# Designing a minibinder against ferrous iron transport protein A

The target is ferrous iron transport protein A from Synechococcaceae, or possibly one domain of it.

Target sequence: MNLADAPLDQPLELLSLPSRPSLGNRLRAMGVKPGCHLVVVRRGRPGGILHLRMGLLDFMLRRGDAAQMEALPLSPTPGEDPPGTGGRPSPRPG

Starting binder, 63 residues: SRHMRNRRLMRELSALLRRYKAMKRSGRPSKAEIDAQVQRIFEAAGQLPDELFMHVQMQNGFL

Predicted structure:
């Protein structure tokens, strides 16, 4: 999925940066690069901006740039809360 | 005019970003106060054309 359509407050692993080299380079300089973990905190109106958070860093991107940033949901930790609060995650393999 | 409004919003956004950085540096504001400041920044940024928002954010080191 891309960041523009990602669920809010979902921990994500970033896979790609925007295609514009100047923006991609600035993001890398901040530590925002493939493999980093971030969340979408808020989304504005259609055509607006997204508020992103990586650790203690808060920053904002245009939805068009965020749409170019592919990401995957991070797996929940094993031993999530008991059934009845949501779906049950897969148990640990070991 | 729209140009006058945009200039005012850019100044306001810059001040909000500087205040946010000062809040984070000091460590004194509560979690709720920091979140409220981020919300104000988000709303102000959403009122500007994208290129003007990017300019202000780059000037203040937020991105």
């Amino acid at each position: 999925m891309n960041l523009a359509d990602a669920p809010l407050d979902q921990p994500l692993e970033l896979l790609s940066l925007p295609s514009r080299p100047s923006l991609g380079n600035r993001l890398r300089a901040m530590g925002v690069k493939p493999g980093c973990h971030l969340v979408v905190v808020r989304r504005g109106r259609p055509g607006g901006i997204l508020h992103l958070r990586m650790g203690l860093l808060d920053f904002m991107l245009r939805r068009g740039d965020a749409a170019q940033m592919e990401a995957l949901p991070l797996s929940p930790t094993p031993g999530e809360d008991p059934p009845g609060t949501g779906g049950r995650p897969s148990p640990r393999p070991g | 005019s729209r140009h006058m409004r945009n200039r005012r919003l850019m100044r306001e956004l810059s001040a909000l970003l500087r205040r946010y950085k000062a809040m984070k540096r000091s460590g004194r504001p509560s979690k709720a106060e920091i979140d409220a400041q981020v919300q104000r920044i988000f709303e102000a940024a959403g009122q500007l054309p994208d290129e003007l928002f990017m300019h202000v954010q780059m000037q203040n080191g937020f991105l």

The target's site combines a strand surface (Ile49, His51, Phe59, Met60) with a hydrophobic helical patch (Leu23, Leu27, Met30), surrounded by arginines and Asp58. The binder meets it with three helices and a C-terminal tail. All structures and binding changes here are computed, not measured.

Each mutant is compared with the parent, the best design so far, and its edits carry forward only if it becomes the new parent.

## 1. Mutant F62Y

Under F62Y, predicted affinity does not move. The binder's tail ring leaves target Asp58, keeps Phe59 and reaches Leu23, Arg26 and Met30, apparently an even trade.

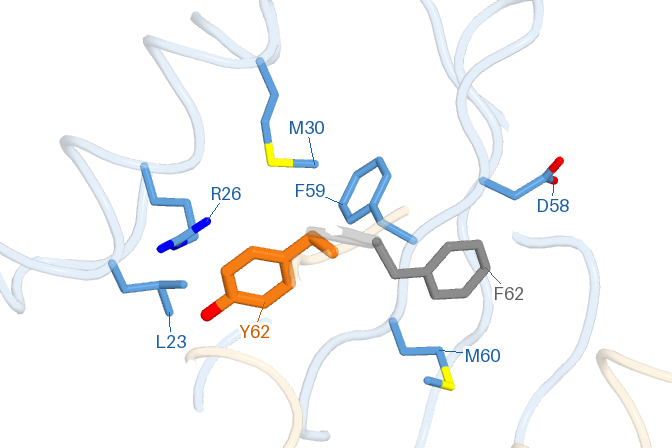
F62Y, with the old side chain gray, the new one orange, and target residues including Arg26, Met30 and Phe59 blue. These views use one predicted model apiece and draw its polar contacts as dashes; the discussion ignores those that don't recur across predictions.

## 2. Mutant Y20L+K24E+M58Q

When Y20L+K24E+M58Q is modeled, the complex is about as stable as before. Binder position 24 loses its hydrogen bond to the target's Leu56 backbone, while binder Gln58 makes one to target Arg26. The pose shifts, and new bonds to target Arg20 and Arg62 may offset the losses.

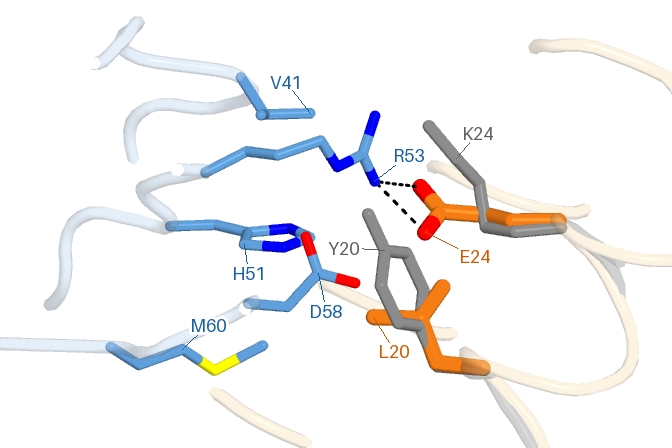
K24E and Y20L near target His51, Arg53 and Met60, with the old binder laid onto the new pose.

## 3. Mutant D35Y+Q39Y+A45I

Mutant D35Y+Q39Y+A45I is predicted to be a compromised binder. All three edits enlarge helix 2 side chains, and one removes Gln39, which hydrogen-bonds to target Arg42. Crowding is plausible, but no reliable pose emerges to show it.

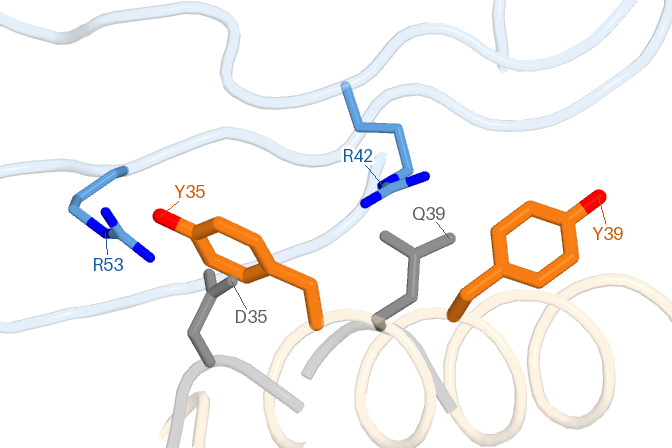
Q39Y and D35Y with target Arg42 and Arg53.

## 4. Mutant V38R

Swap in V38R and the binder ends up weaker in the prediction. Val38, on binder helix 2, rests against target His51, whereas the arginine cannot be placed with confidence. A positive charge may be unwelcome near target Arg42 and Arg53.

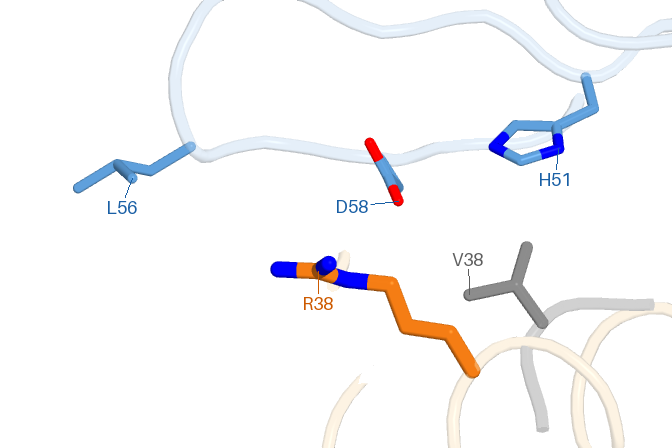
V38R with target His51, Leu56 and Asp58.

## 5. Mutant A45G+Q57L+M58Q

Under A45G+Q57L+M58Q, computed affinity stays about level. On binder helix 3, position 57 trades a hydrogen bond to the target's Met60 backbone for packing against that residue, and position 58 stays on target Arg26. Nonpolar contact may make up for the lost bond.

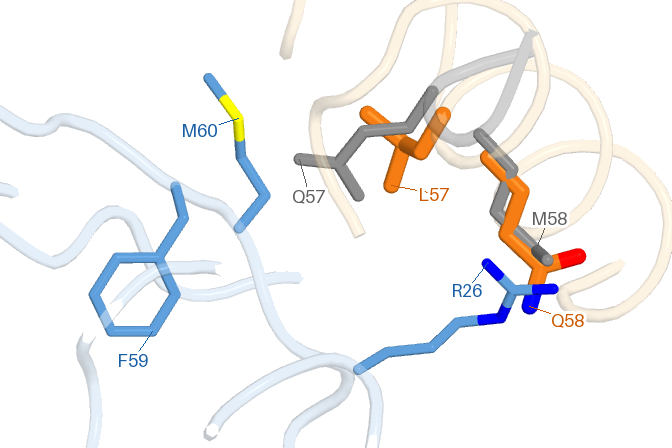
Q57L and M58Q with target Arg26, Phe59 and Met60.

## 6. Mutant F62M

When F62M is modeled, the complex is stabilized. The binder's Phe62 lies against target Asp58 and Phe59, while the flexible methionine only grazes these and Met30, so the contacts do not explain the gain. This mutant becomes the parent.

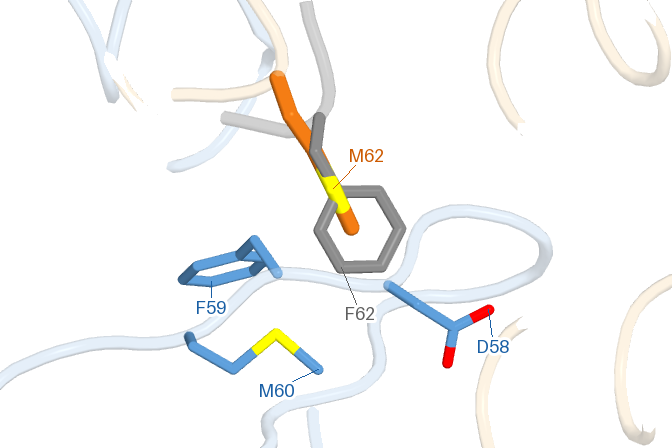
F62M with target Asp58, Phe59 and Met60.

## 7. Mutant A32K+V38W+A44V

Mutant A32K+V38W+A44V behaves as a greatly improved binder in the prediction. Where binder Val38 touches target His51 and Asp58, Trp38 spans target Arg42, His51 and Met60. Binder Tyr20 also gains a hydrogen bond to target Arg53, and binder Lys24 a salt bridge to target Asp58.

The broad indole is a plausible contributor, since the binder's Lys32 and Val44 make no lasting target contact, but its effect is not isolated. All three edits enter the parent.

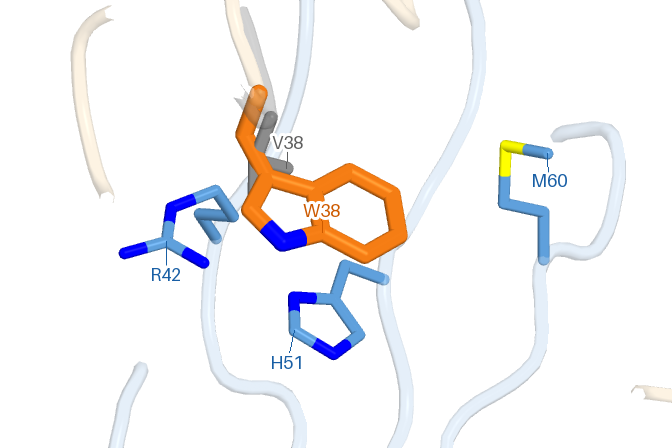
V38W with target Arg42, His51 and Met60, the old binder laid onto the new pose.

## 8. Mutant P49I+D50L+L63I

Swap in P49I+D50L+L63I and predicted binding ends up far weaker. In the parent, Asp50 forms salt bridges with target Arg20 and Arg62, and the tail's Leu63 sits against target Leu27 and Phe59. Losing the acid may be costly, but the mutant has no dependable pose, and any of the edits could contribute.

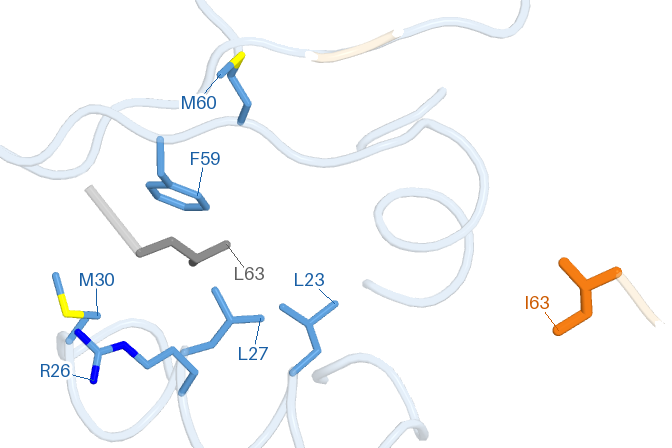
L63I near target Leu27, Met30 and Phe59, with the mutant laid onto the parent's pose.

## 9. Mutant W38Y+Q57L+M62F

Under W38Y+Q57L+M62F, predicted affinity moves downward. The pose shifts, and binder Tyr38 hydrogen-bonds to the target backbone from Ile49 to His51 but lacks tryptophan's contact with target Met60. Binder Tyr20 loses its bonds to target Arg53 and Asp58. Undoing the favorable F62M may also matter.

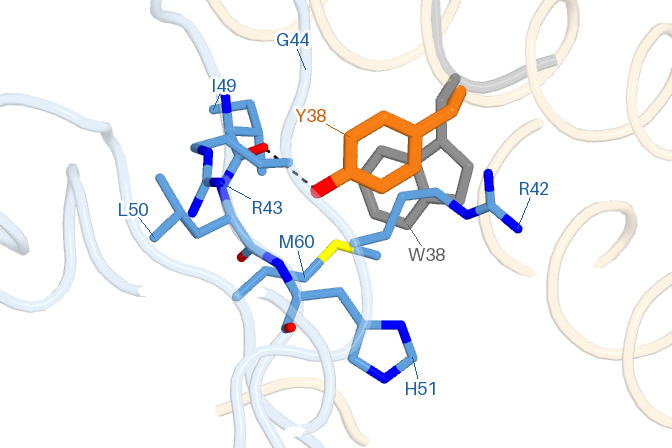
W38Y near target Arg42, Ile49 and His51, with the old binder laid onto the new pose.

## 10. Mutant I34Y+W38L+L63E

When I34Y+W38L+L63E is modeled, the complex is strongly destabilized. In a shifted pose, binder Leu38 touches target His51 and Asp58 but not Arg42 or Met60. Binder Glu63 leaves target Leu27 and Phe59, probably because a carboxylate suits that nonpolar patch poorly.

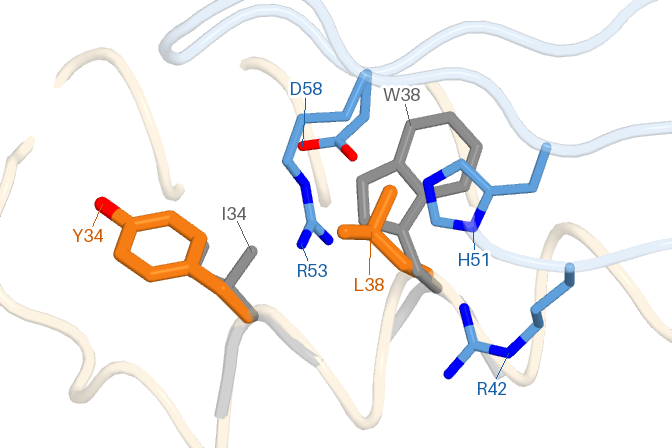
W38L and I34Y near target Arg42, His51 and Asp58, with the old binder laid onto the new pose.

## 11. Mutant P49Y+M62Y

Mutant P49Y+M62Y is predicted to be a severely compromised binder. The parent's Pro49 only brushes target Arg62, and its Met62 rests on target Asp58; the mutant's pose is uncertain. Proline may shape the loop before helix 3, but the favorable methionine is lost too.

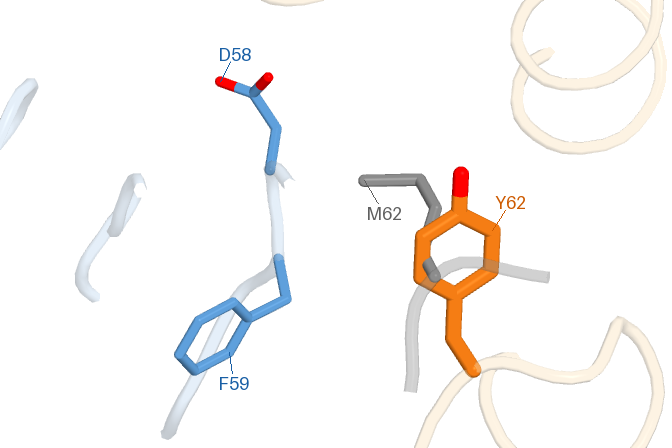
M62Y with target Asp58 and Phe59.

## 12. Mutant W38E+P49D+Q57V

Swap in W38E+P49D+Q57V and the binder is expected to end up much weaker. Binder Glu38 forms a salt bridge with target Arg42 but gives up His51 and Met60, and binder Val57 loses hold of target Met60 as well. The new charge pair seems a poor substitute for covering the strands.

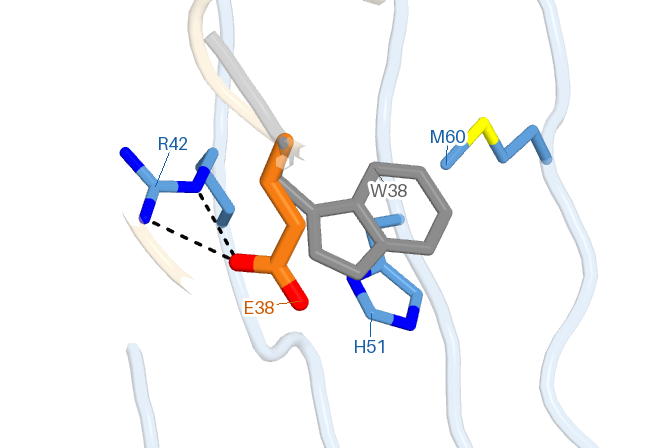
W38E with target Arg42, His51 and Met60.

## 13. Mutant Y20V

Under Y20V, predicted affinity is essentially unchanged. Tyr20 on binder helix 1 hydrogen-bonds to target Arg53 and Asp58, while valine makes no persistent contact. Those bonds appear dispensable, perhaps because water satisfies the same groups.

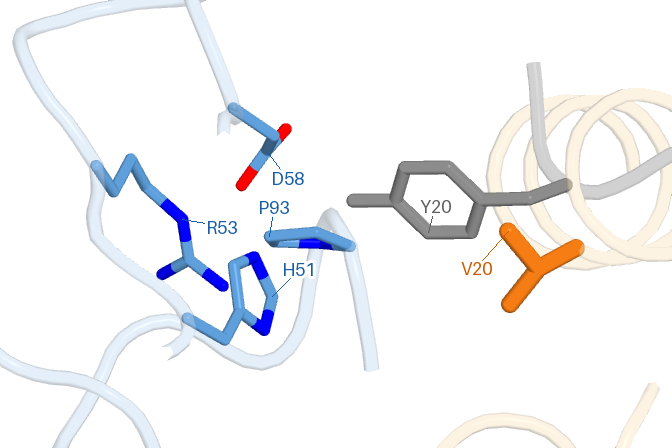
Y20V near target His51, Arg53 and Asp58.

## 14. Mutant F42D

When F42D is modeled, the complex is greatly destabilized. Phe42 on binder helix 2 covers target Arg42 to Gly44, Ile49 to His51, and Met60. Aspartate keeps only target Ile49, through packing and a backbone hydrogen bond. This single edit suggests that broad nonpolar coverage matters more here than matching the nearby positive charge.

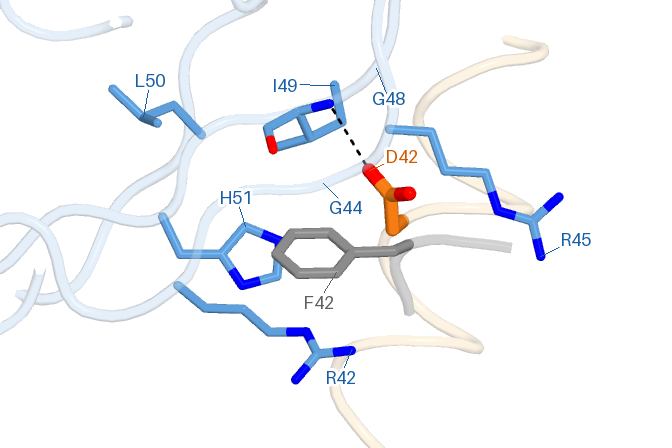
F42D near target Arg42, Gly44, Ile49 and His51.

## 15. Mutant L48D+L63F

Mutant L48D+L63F behaves as a much poorer binder in the prediction. Binder loop position 48 loses its backbone hydrogen bond to target Arg62, and binder Phe63 keeps target Phe59 but exchanges Leu27 for Met30. A disturbed loop, an ill-fitting ring or both could be responsible.

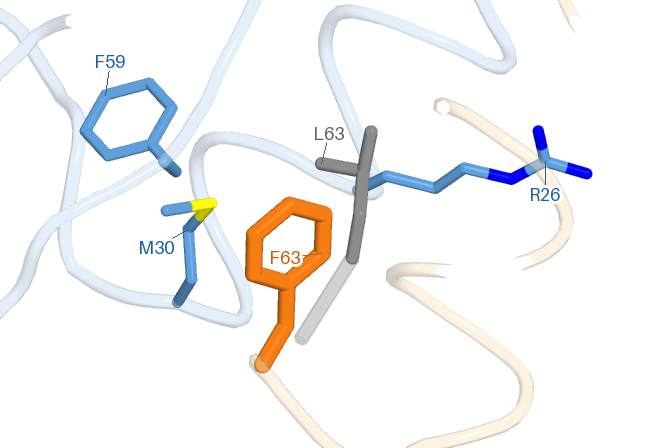
L63F with target Arg26, Met30 and Phe59, the old binder laid onto the new pose.

## 16. Mutant W38V+Q57L

Swap in W38V+Q57L and the design is predicted to bind much like the parent. Binder Val38 keeps only target Arg42, while binder Leu57 still touches target Met60 without the hydrogen bond. Binder Met62 gains packing and a backbone hydrogen bond with target Met60, which may compensate. Tryptophan is evidently not essential in this combination.

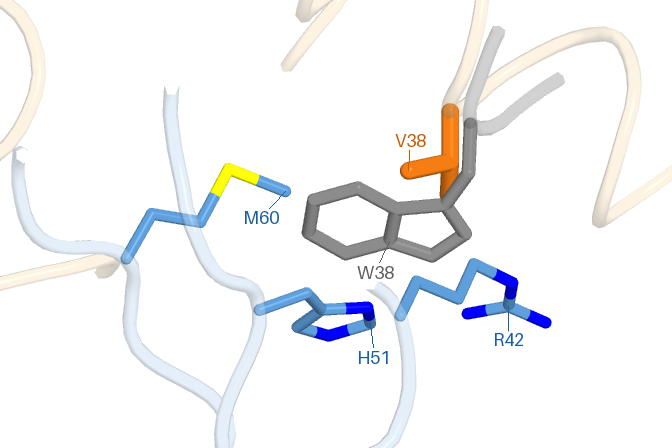
W38V with target Arg42, His51 and Met60.

## 17. Mutant G46D+M58Q

Under G46D+M58Q, predicted affinity moves upward. Gly46 on binder helix 2 hardly reaches target Ile49, whereas Asp46 forms a salt bridge with target Arg45. Binder Gln58 replaces packing against target Arg26 with a hydrogen bond. M58Q also appears in neutral mutants 2 and 5, which hints at the salt bridge as the cause without isolating it. Both edits are kept.

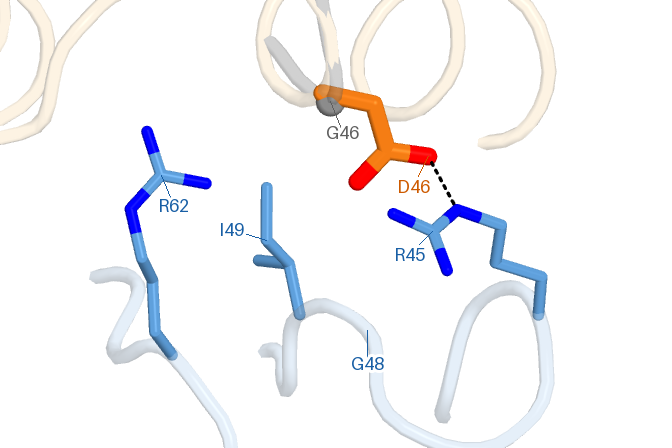
G46D with target Arg45, Gly48, Ile49 and Arg62.

## The final design

The best design is mutant 17, carrying A32K+V38W+A44V+G46D+M58Q+F62M. It has a confidently modeled interface and is predicted to bind far better than the start.

Final sequence: SRHMRNRRLMRELSALLRRYKAMKRSGRPSKKEIDAQWQRIFEVADQLPDELFMHVQQQNGML

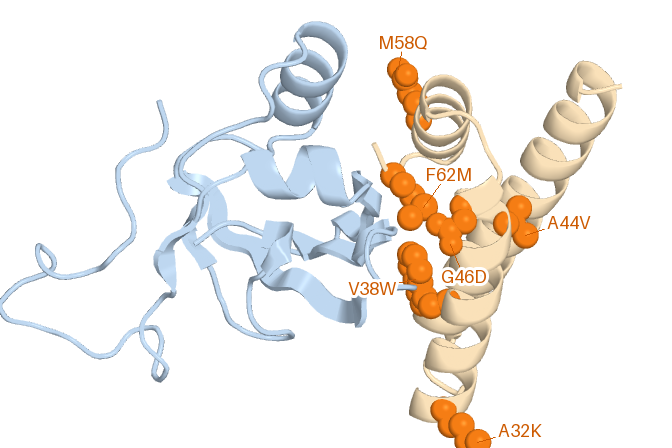
The final complex, with the target pale blue, the binder pale orange and side chains that differ from the start as orange spheres.

## What this target wants

The predictions favor nonpolar coverage of the target's strands around Ile49, His51 and Met60. Binder Phe42 is the clearest anchor, with Ile41 and Phe53 packing alongside it. Binder position 38 does well with tryptophan, although valine paired with Leu57 does about equally. In the tail, the predictions favor Met62 over phenylalanine, and the best design keeps Leu63 against target Leu27 and Phe59.

Around this core, the favored design offers acidic or polar partners to the target's arginines: binder Asp46 to Arg45, Asp50 to Arg20 and Arg62, and Gln58 to Arg26. Binder Tyr20 is replaceable despite its hydrogen bonds.

The predictions argue most directly against aspartate at binder position 42 and arginine at 38. Every mutant that alters binder Leu48, Pro49, Asp50 or Leu63 also fares far worse, so these are best retained, although none is tested alone.